Engineer: The target is a bacterial 3'-5' exonuclease domain-containing protein.

Target sequence: MTTPETLVARTADELDYAYRVLAESPDLGCDTETAGFDARHCRLLSVQVSDGRFAVLVPASEGVALGPLAQLLASSDHLKIFHNAKFDLRFLGEAGYTVRRVYDSMIAEKLITRGADQSNSLAETLYRYFAVDLDKTQRETFTSKSWDGRWTPELVEYALSDVRHLPELKRRQTEWLERLRLTDEFAVKMAKLRPSEAAAGAADEEGDASGDARAVNY

Starting minibinder sequence: MTLDEKFQAVLKESNSSITEKIIAKYKRIKGLGDNDSVLLYLQQQFEFAVKKRDIYQLKILRIAAEDMVSESEKFVILLKKIEEKIKEFS

Structure prediction before any mutation:
């Protein structure tokens, strides 16, 4: 048995299984893989969700929709932890998914490291907290026009290699935000990221998401 | 030797931006006046340094823990753990 359990979910039964496991955790690490940086012109290739012990990859590049996992994204009972959330939220919004209750670990880390000349990229952040060396060799595969859209085990591991750490990263960062007396400033920064969520409405900037997910082919 | 002279000796030997950043963060957290936060930071960085088997980080952490021994027995305990790992990795 590998320590982290993983699933590439393609069928309704697999999506239902992932939902049942992940719904039990209040903190969910979330990430996407994309064909580029502009959500209007580049495809969403996958969506990843993890509670720290289990991780699912939904291969949007193969036409697989999130199904019941879209309920977790839209749930006010589950915190969705992204690193640089605005990027992922743009892609998820263009794909028609609503995301509620967001924590941005990059915003947290920028506050924690303010005044230091340190990168706040996810790779450098995970290295600092967990001594994790992320393998970046697969990154260019997703932007290559020659990529056939198939999820080899190596690409799956690349896509899941960081998301499984996000729940523990959030817990570590929350403790440091408190100790450094940054929790109020963090709340202000997060409110600026999602002002309509703070006002109890869906954010307009993520597009016209109605809650239920469908794969979007760009 | 002053605290800064001790840090500089390790920096010269390591030629490493990571040890420089550890020193800066230690000083910043210590400046907040909360010894429990200093202890937490040094403990977390010790676990990192052990995992990476990074002798230069351990040497920086030894200096920082020594600087704090008058503040709490917990720093004395941490200092002993750091010294044991330095000996083990040497």
């Amino acid at each position: 048995m590998t320590t982290p359990e993983t699933l590439v979910a393609r069928t309704a039964d697999e999506l239902d299984y992932a939902y049942r496991v992940l719904a039990e955790s209040p903190d969910l690490g979330c990430d996407t893989e994309t064909a580029g940086f502009d959500a209007r012109h580049c495809r969403l290739l996958s969506v990843q969700v993890s509670d720290g012990r289990f991780a699912v990859l939904v291969p949007a590049s193969e036409g697989v929709a999130l199904g019941p996992l879209a309920q977790l994204l839209a749930s006010s009972d589950h915190l969705k932890i992204f690193h640089n959330a605005k990027f992922d939220l743009r892609f998820l919004g263009e794909a028609g998914y609503t995301v509620r209750r967001v924590y941005d670990s990059m915003i947290a880390e920028k506050l924690i490291t303010r005044g230091a000349d340190q990168s706040n990229s996810l790779a450098e952040t995970l290295y600092r907290y967990f001594a994790v060396d992320l393998d970046k060799t697969q990154r260019e595969t997703f932007t290559s026009k020659s990529w056939d859209g198939r999820w080899t085990p190596e690409l799956v591991e690349y896509a899941l290699s960081d998301v499984r750490h996000l729940p523990e990263l959030k817990r570590r960062q929350t403790e440091w935000l408190e100790r450094l007396r940054l929790t109020d400033e963090f709340a202000v920064k997060m409110a600026k990221l999602r002002p309509s969520e703070a006002a109890a409405g869906a954010a307009d900037e993520e597009g016209d998401a109605s809650g239920d997910a469908r794969a979007v082919n760009y | 030797m002053t605290l800064d002279e001790k840090f500089q000796a390790v920096l010269k030997e390591s030629n490493s931006s990571i040890t420089e950043k550890i020193i800066a963060k230690y000083k910043r957290i210590k400046g907040l006046g909360d010894n429990d936060s200093v202890l937490l930071y040094l403990q977390q960085q010790f676990e990192f340094a052990v995992k990476k088997r990074d002798i230069y980080q351990l040497k920086i952490l030894r200096i920082a823990a020594e600087d704090m021994v008058s503040e709490s027995e917990k720093f004395v305990i941490l200092l002993k753990k750091i010294e044991e790992k330095i000996k083990e990795f040497s």

Analyst: All structures and binding effects here are predicted by computation rather than measured in a laboratory.

Engineer: What happens with K to Y at position 21 in the binder's helix 2, together with D to K at position 36 in helix 3?

Analyst: The pair is predicted to diminish binding, so the starting design remains the parent. K21 hydrogen-bonds to the backbone of target D117 and rests against Q118, while binder D36 grazes target R179. The mutant cannot be placed reliably, and neither mutation can be blamed from this design alone.

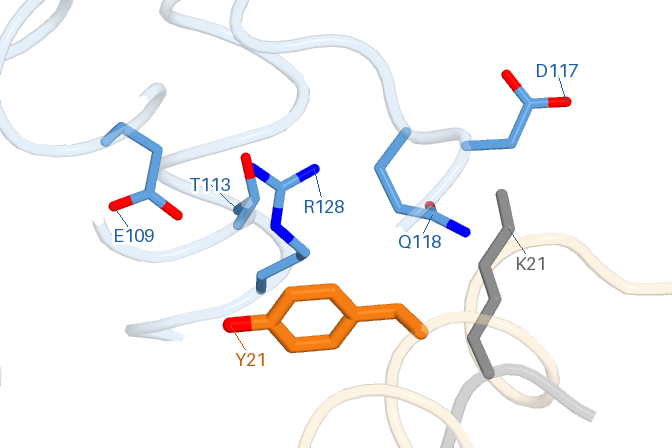
K to Y at position 21, with the old side chain gray, the new one orange, and target residues including D117, Q118 and R128 blue. The close-ups each come from a single predicted structure, whose polar contacts are dashed; the text counts only contacts that most of the models share.

Engineer: And K to L at position 52, in helix 3?

Analyst: That is predicted to diminish binding. The lysine lies against target Y127 and A131, hydrogen-bonds to the A131 backbone and forms a salt bridge with D133. Leucine can make neither polar interaction, a plausible cost, although its own placement is uncertain.

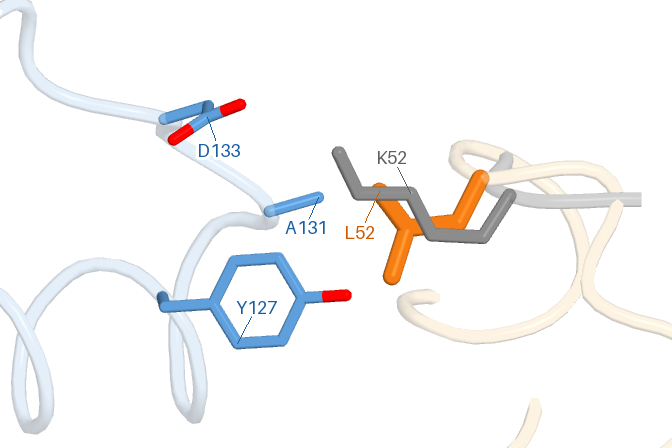
K to L at position 52, beside target Y127, A131 and D133.

Engineer: What about K to Y at position 21 alone?

Analyst: It is predicted to boost binding greatly, and this design becomes the parent. The bond to target D117 goes, but the ring spreads across T113, A116, Q118 and R128, and the backbone of binder S17 gains a hydrogen bond to target Q118. Broader packing probably explains the gain. This also implicates the earlier lysine at binder position 36, perhaps repelled by target R179.

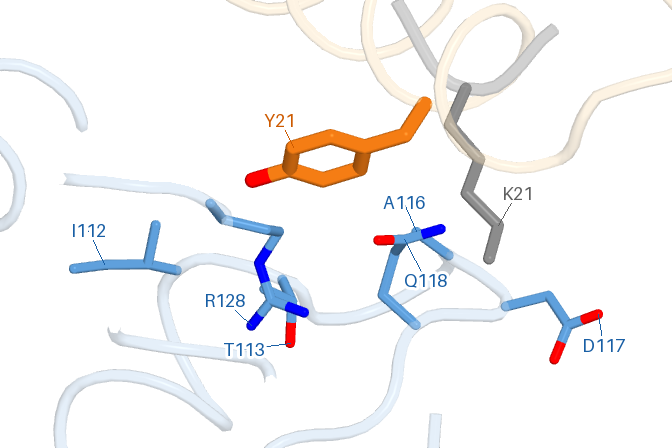
K to Y at position 21, among target T113, A116, Q118 and R128.

Engineer: How does Y to F at position 41, in helix 3, fare?

Analyst: Binding is predicted to diminish. Both rings contact target W176. Binder K25 gains contact with that tryptophan, while binder Y21 loses target A116. These shifts do not clearly explain why removing the hydroxyl matters.

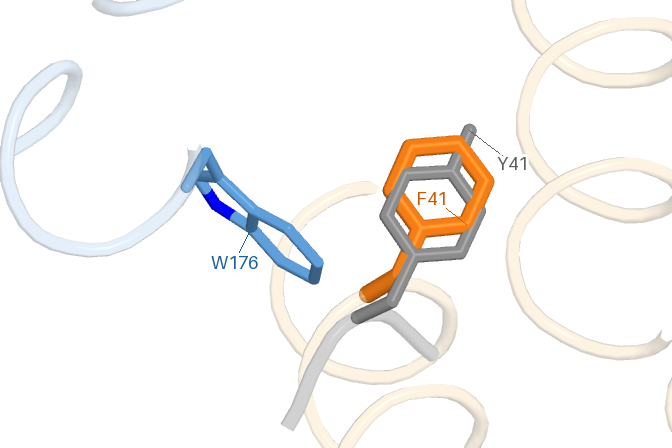
Y to F at position 41, next to target W176.

Engineer: Take R to V at position 28 in helix 2, with K to M at position 51 in helix 3.

Analyst: Together they are predicted to diminish binding sharply. R28 hydrogen-bonds to the backbone of target I112 and leans on L180, whereas valine only brushes R114. Binder K51 bonds to the backbone of target F130 and contacts A131, whereas methionine hardly reaches either. Both side chains lose their hydrogen-bond donors, and either loss could contribute.

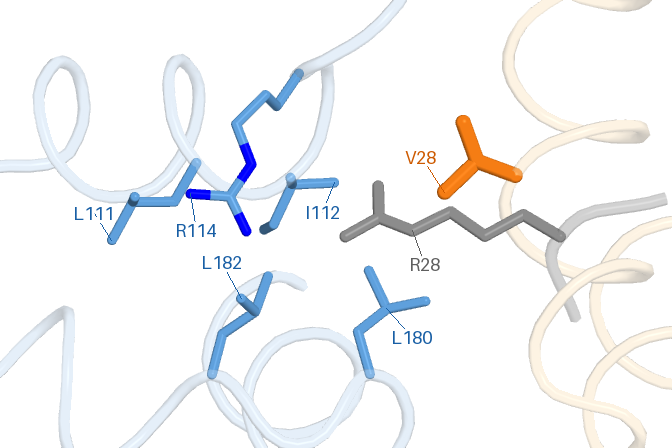
R to V at position 28, near target I112, R114 and L180.

Engineer: And R to G at position 28?

Analyst: Glycine is predicted to diminish binding. Lacking a side chain, it keeps no lasting contact with the target. Binder K25 takes over the bond to target I112, apparently without making up the loss. Glycine may also loosen the helix.

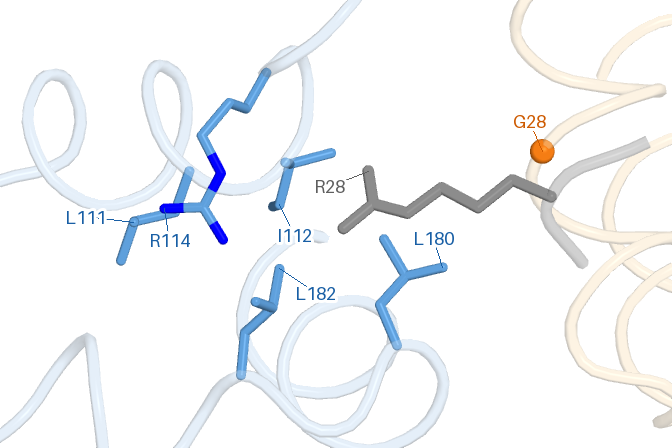
R to G at position 28, with target I112, R114 and L180.

Engineer: What does Y to S at position 21 do?

Analyst: It is predicted to diminish binding substantially. Serine hydrogen-bonds to target Q118 but gives up T113, A116 and R128. Binder S17 also loses its bond to target Q118, and binder R28 its contact with target L180. A small polar group seems a poor substitute for the ring's broad surface.

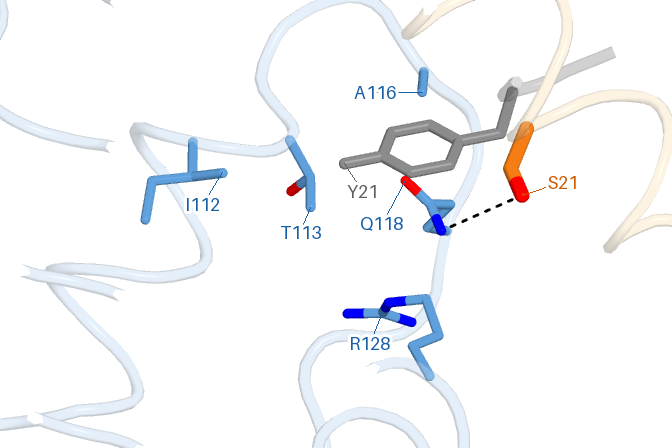
Y to S at position 21, among target T113, A116, Q118 and R128.

Engineer: How about R to K at position 28?

Analyst: This mutation is predicted to diminish binding. Lysine keeps the charge and bonds to the backbones of target I112 and R114, but no longer lies against L180. Arginine's longer, flat-ended side chain may matter because it can bond and pack at once.

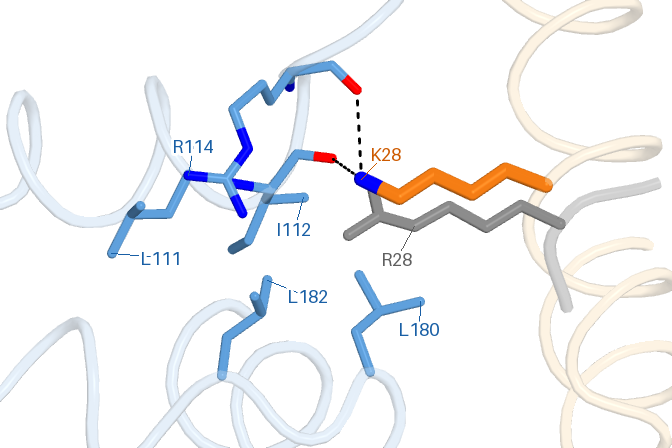
R to K at position 28, beside target I112, R114 and L180.

Engineer: And K to S at position 52?

Analyst: Serine is predicted to diminish binding. Short and neutral, it loses the salt bridge to target D133 and only skims Y127 and A131. Both reach and charge may count here.

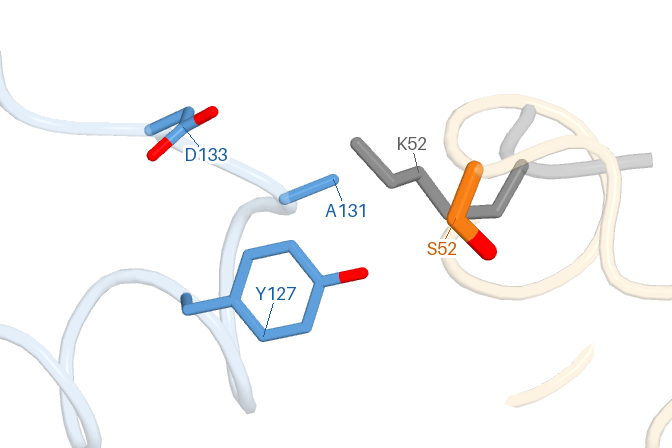
K to S at position 52, near target Y127, A131 and D133.

Engineer: What comes of L to M at position 40, in helix 3?

Analyst: Binding is predicted to diminish steeply. Leucine sits against target W176 and R179, and methionine keeps both while adding E175, so the contacts do not explain the drop. Possibly the branched, less flexible leucine fits better.

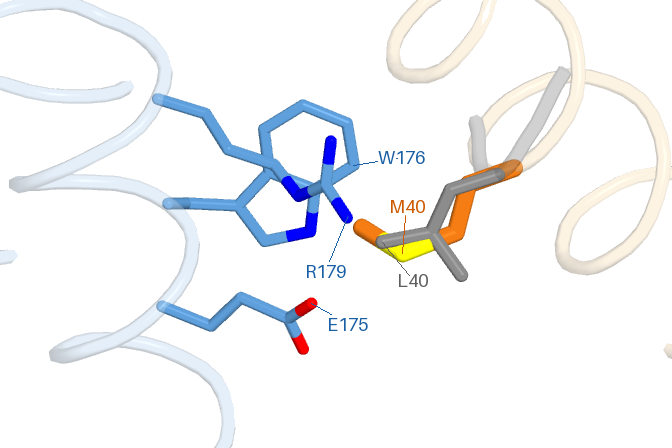
L to M at position 40, alongside target E175, W176 and R179.

Engineer: What about K to M at position 25, in helix 2?

Analyst: Methionine is predicted to boost binding greatly, and it joins Y21 in the new parent. Lysine grazes target I112, while methionine grazes both I112 and L180. Binder Q44 also gains packing against target R172. Such light contacts hardly account for the size of the gain, though an uncharged side chain may suit these nonpolar neighbours better.

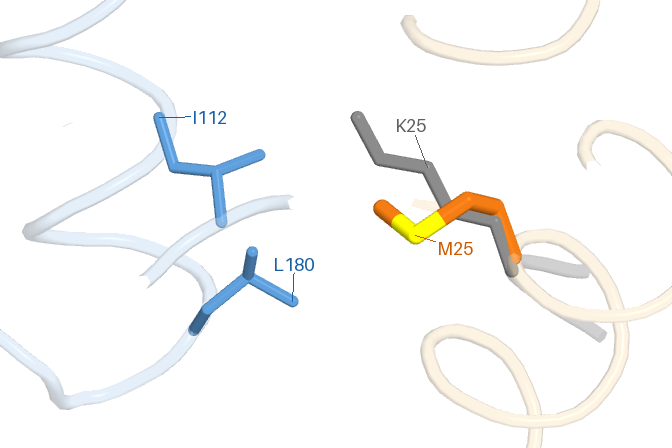
K to M at position 25, with target I112 and L180.

Engineer: On that parent, how does R to F at position 28 fare?

Analyst: It is predicted to diminish binding severely. The ring contacts target R114 and L180 but cannot hydrogen-bond to the I112 backbone, and binder S37 loses its packing against target W176. Arginine's bond appears to be worth having, even with its charge close to the target's positive R114.

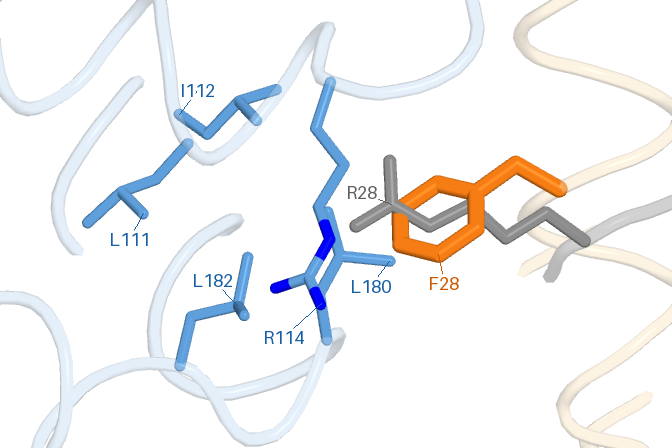
R to F at position 28, near target I112, R114 and L180.

Engineer: And Q to K at position 44, in helix 3?

Analyst: That is predicted to diminish binding sharply. Glutamine hydrogen-bonds to target W176 and rests against R172. Lysine loses both interactions and brings a positive charge near R172, which probably repels it. Packing also disappears between binder Y21, R28 and S37 and target A116, L180 and W176, respectively.

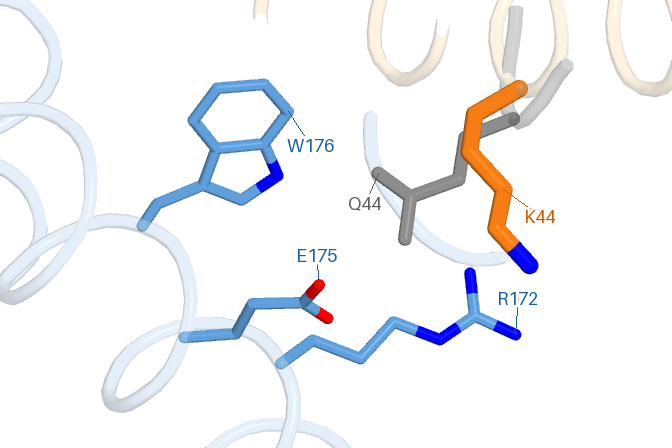
Q to K at position 44, beside target R172, E175 and W176.

Engineer: What happens with R to L at position 28?

Analyst: Leucine is predicted to diminish binding. It only brushes target L180 and offers nothing to the I112 backbone. As with the other replacements here, the likely shortfall is that it cannot combine hydrogen bonding with packing.

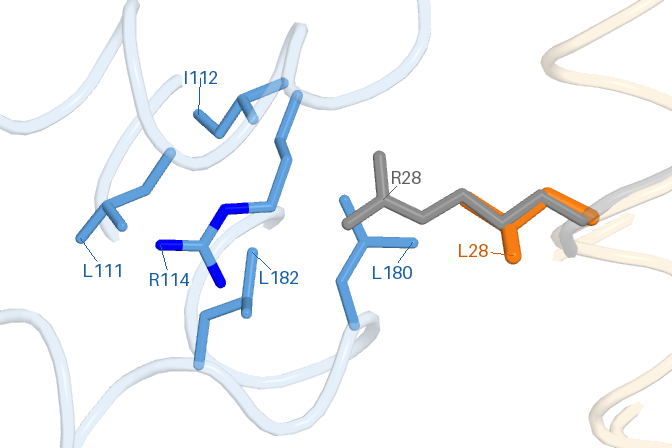
R to L at position 28, alongside target I112, R114 and L180.

Engineer: How about K to Q at position 52?

Analyst: Binding is predicted to diminish. Glutamine preserves the packing against target Y127 and A131 and adds a hydrogen bond to Y127, but the salt bridge to D133 is gone. Leucine, serine and glutamine all lack the positive charge, which suggests that this site favors it.

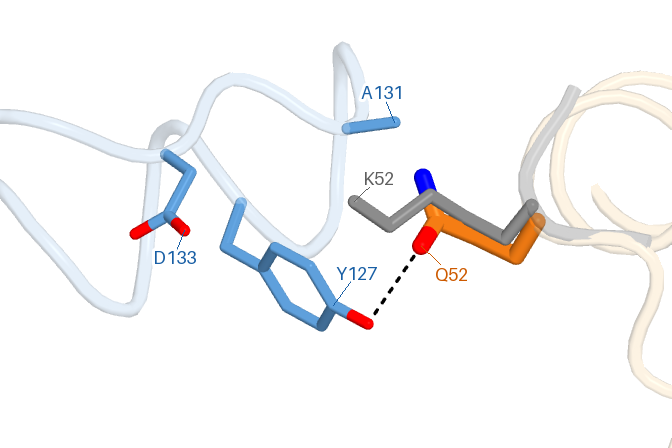
K to Q at position 52, with target Y127, A131 and D133.

Engineer: Take Y to F at position 41 with F to V at position 48, both in helix 3.

Analyst: The pair is predicted to boost binding, and both mutations pass into the parent. F41 stays against target W176, while the smaller valine keeps target A131 and gives up Y127 and R128. Binder A24 and M25 settle against target A116 and I112, respectively, and binder R28 gains a bond to the backbone of target R114. Meanwhile, binder Y21 loses target A116, and binder K51 its bond to target F130.

Less bulk may let helix 2 seat differently. Still, valine never appears alone, and the unfavorable result for F41 comes from a different parent, so the credit belongs to the pair.

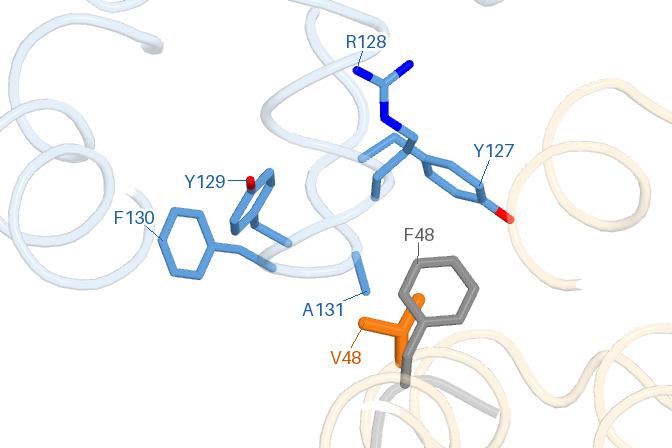
F to V at position 48, near target Y127, R128 and A131.

Engineer: What about Q to S at position 57 in helix 4, plus V to T at position 76 in helix 5?

Analyst: Predicted binding is essentially unchanged, and the parent stays. Serine loses glutamine's hydrogen bond to target Y127, and neither residue at binder position 76 holds a contact with the target. The bond looks dispensable, unless the mutations offset each other.

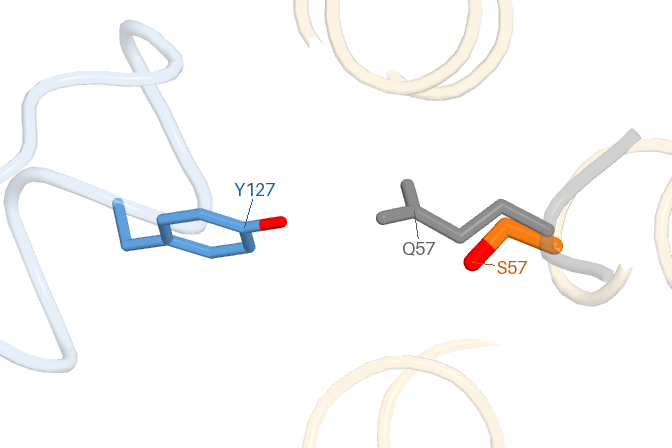
Q to S at position 57, with target Y127.

Engineer: And K to R at position 51?

Analyst: It is predicted to leave binding about the same, so lysine is retained. Both side chains contact target A131. Arginine restores the hydrogen bond to the F130 backbone, which seems to add little here.

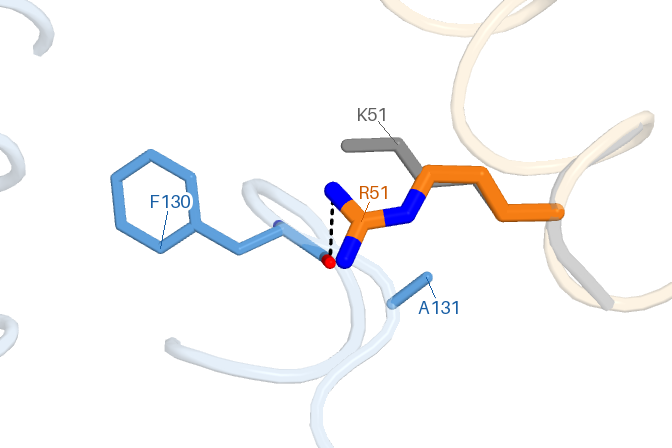
K to R at position 51, beside target F130 and A131.

Engineer: Which design ranks best overall?

Analyst: The one carrying Y21, M25, F41 and V48, a combination predicted to boost binding greatly over the start.

Its sequence: MTLDEKFQAVLKESNSSITEYIIAMYKRIKGLGDNDSVLLFLQQQFEVAVKKRDIYQLKILRIAAEDMVSESEKFVILLKKIEEKIKEFS

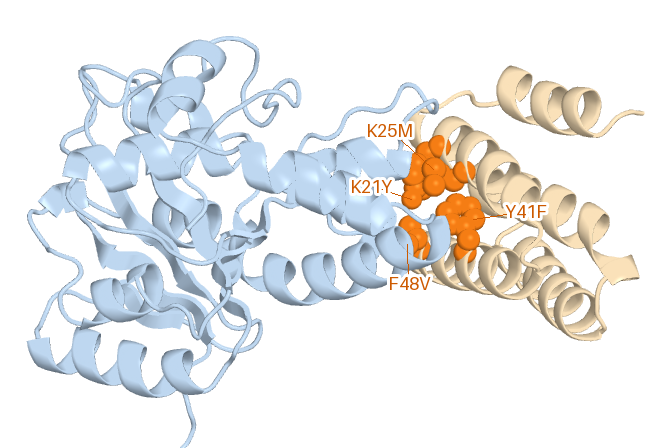
The whole final complex, with the target pale blue, the binder pale orange, and side chains that differ from the start as orange spheres.

Engineer: So what does this target want from a binder?

Analyst: The predictions favor an interface carried by binder helices 2 and 3. On helix 2, they favor a broad ring, tyrosine, at position 21 against target T113, Q118 and R128, and methionine over lysine at position 25 beside target I112. Position 28 prefers arginine, which in the best design bonds to the backbones of target L111, I112 and R114.

On helix 3, they favor L40 and an aromatic residue at position 41 against target W176, with neutral glutamine at position 44 bonding to target R172 and W176. Valine at position 48 suits target A131 when paired with binder F41, and position 52 prefers a long, positive side chain facing target D133.

The choices to avoid, by these predictions, are serine at binder position 21, methionine at 40, lysine at 44 and probably at 36, replacing R28, and removing the charge at 52.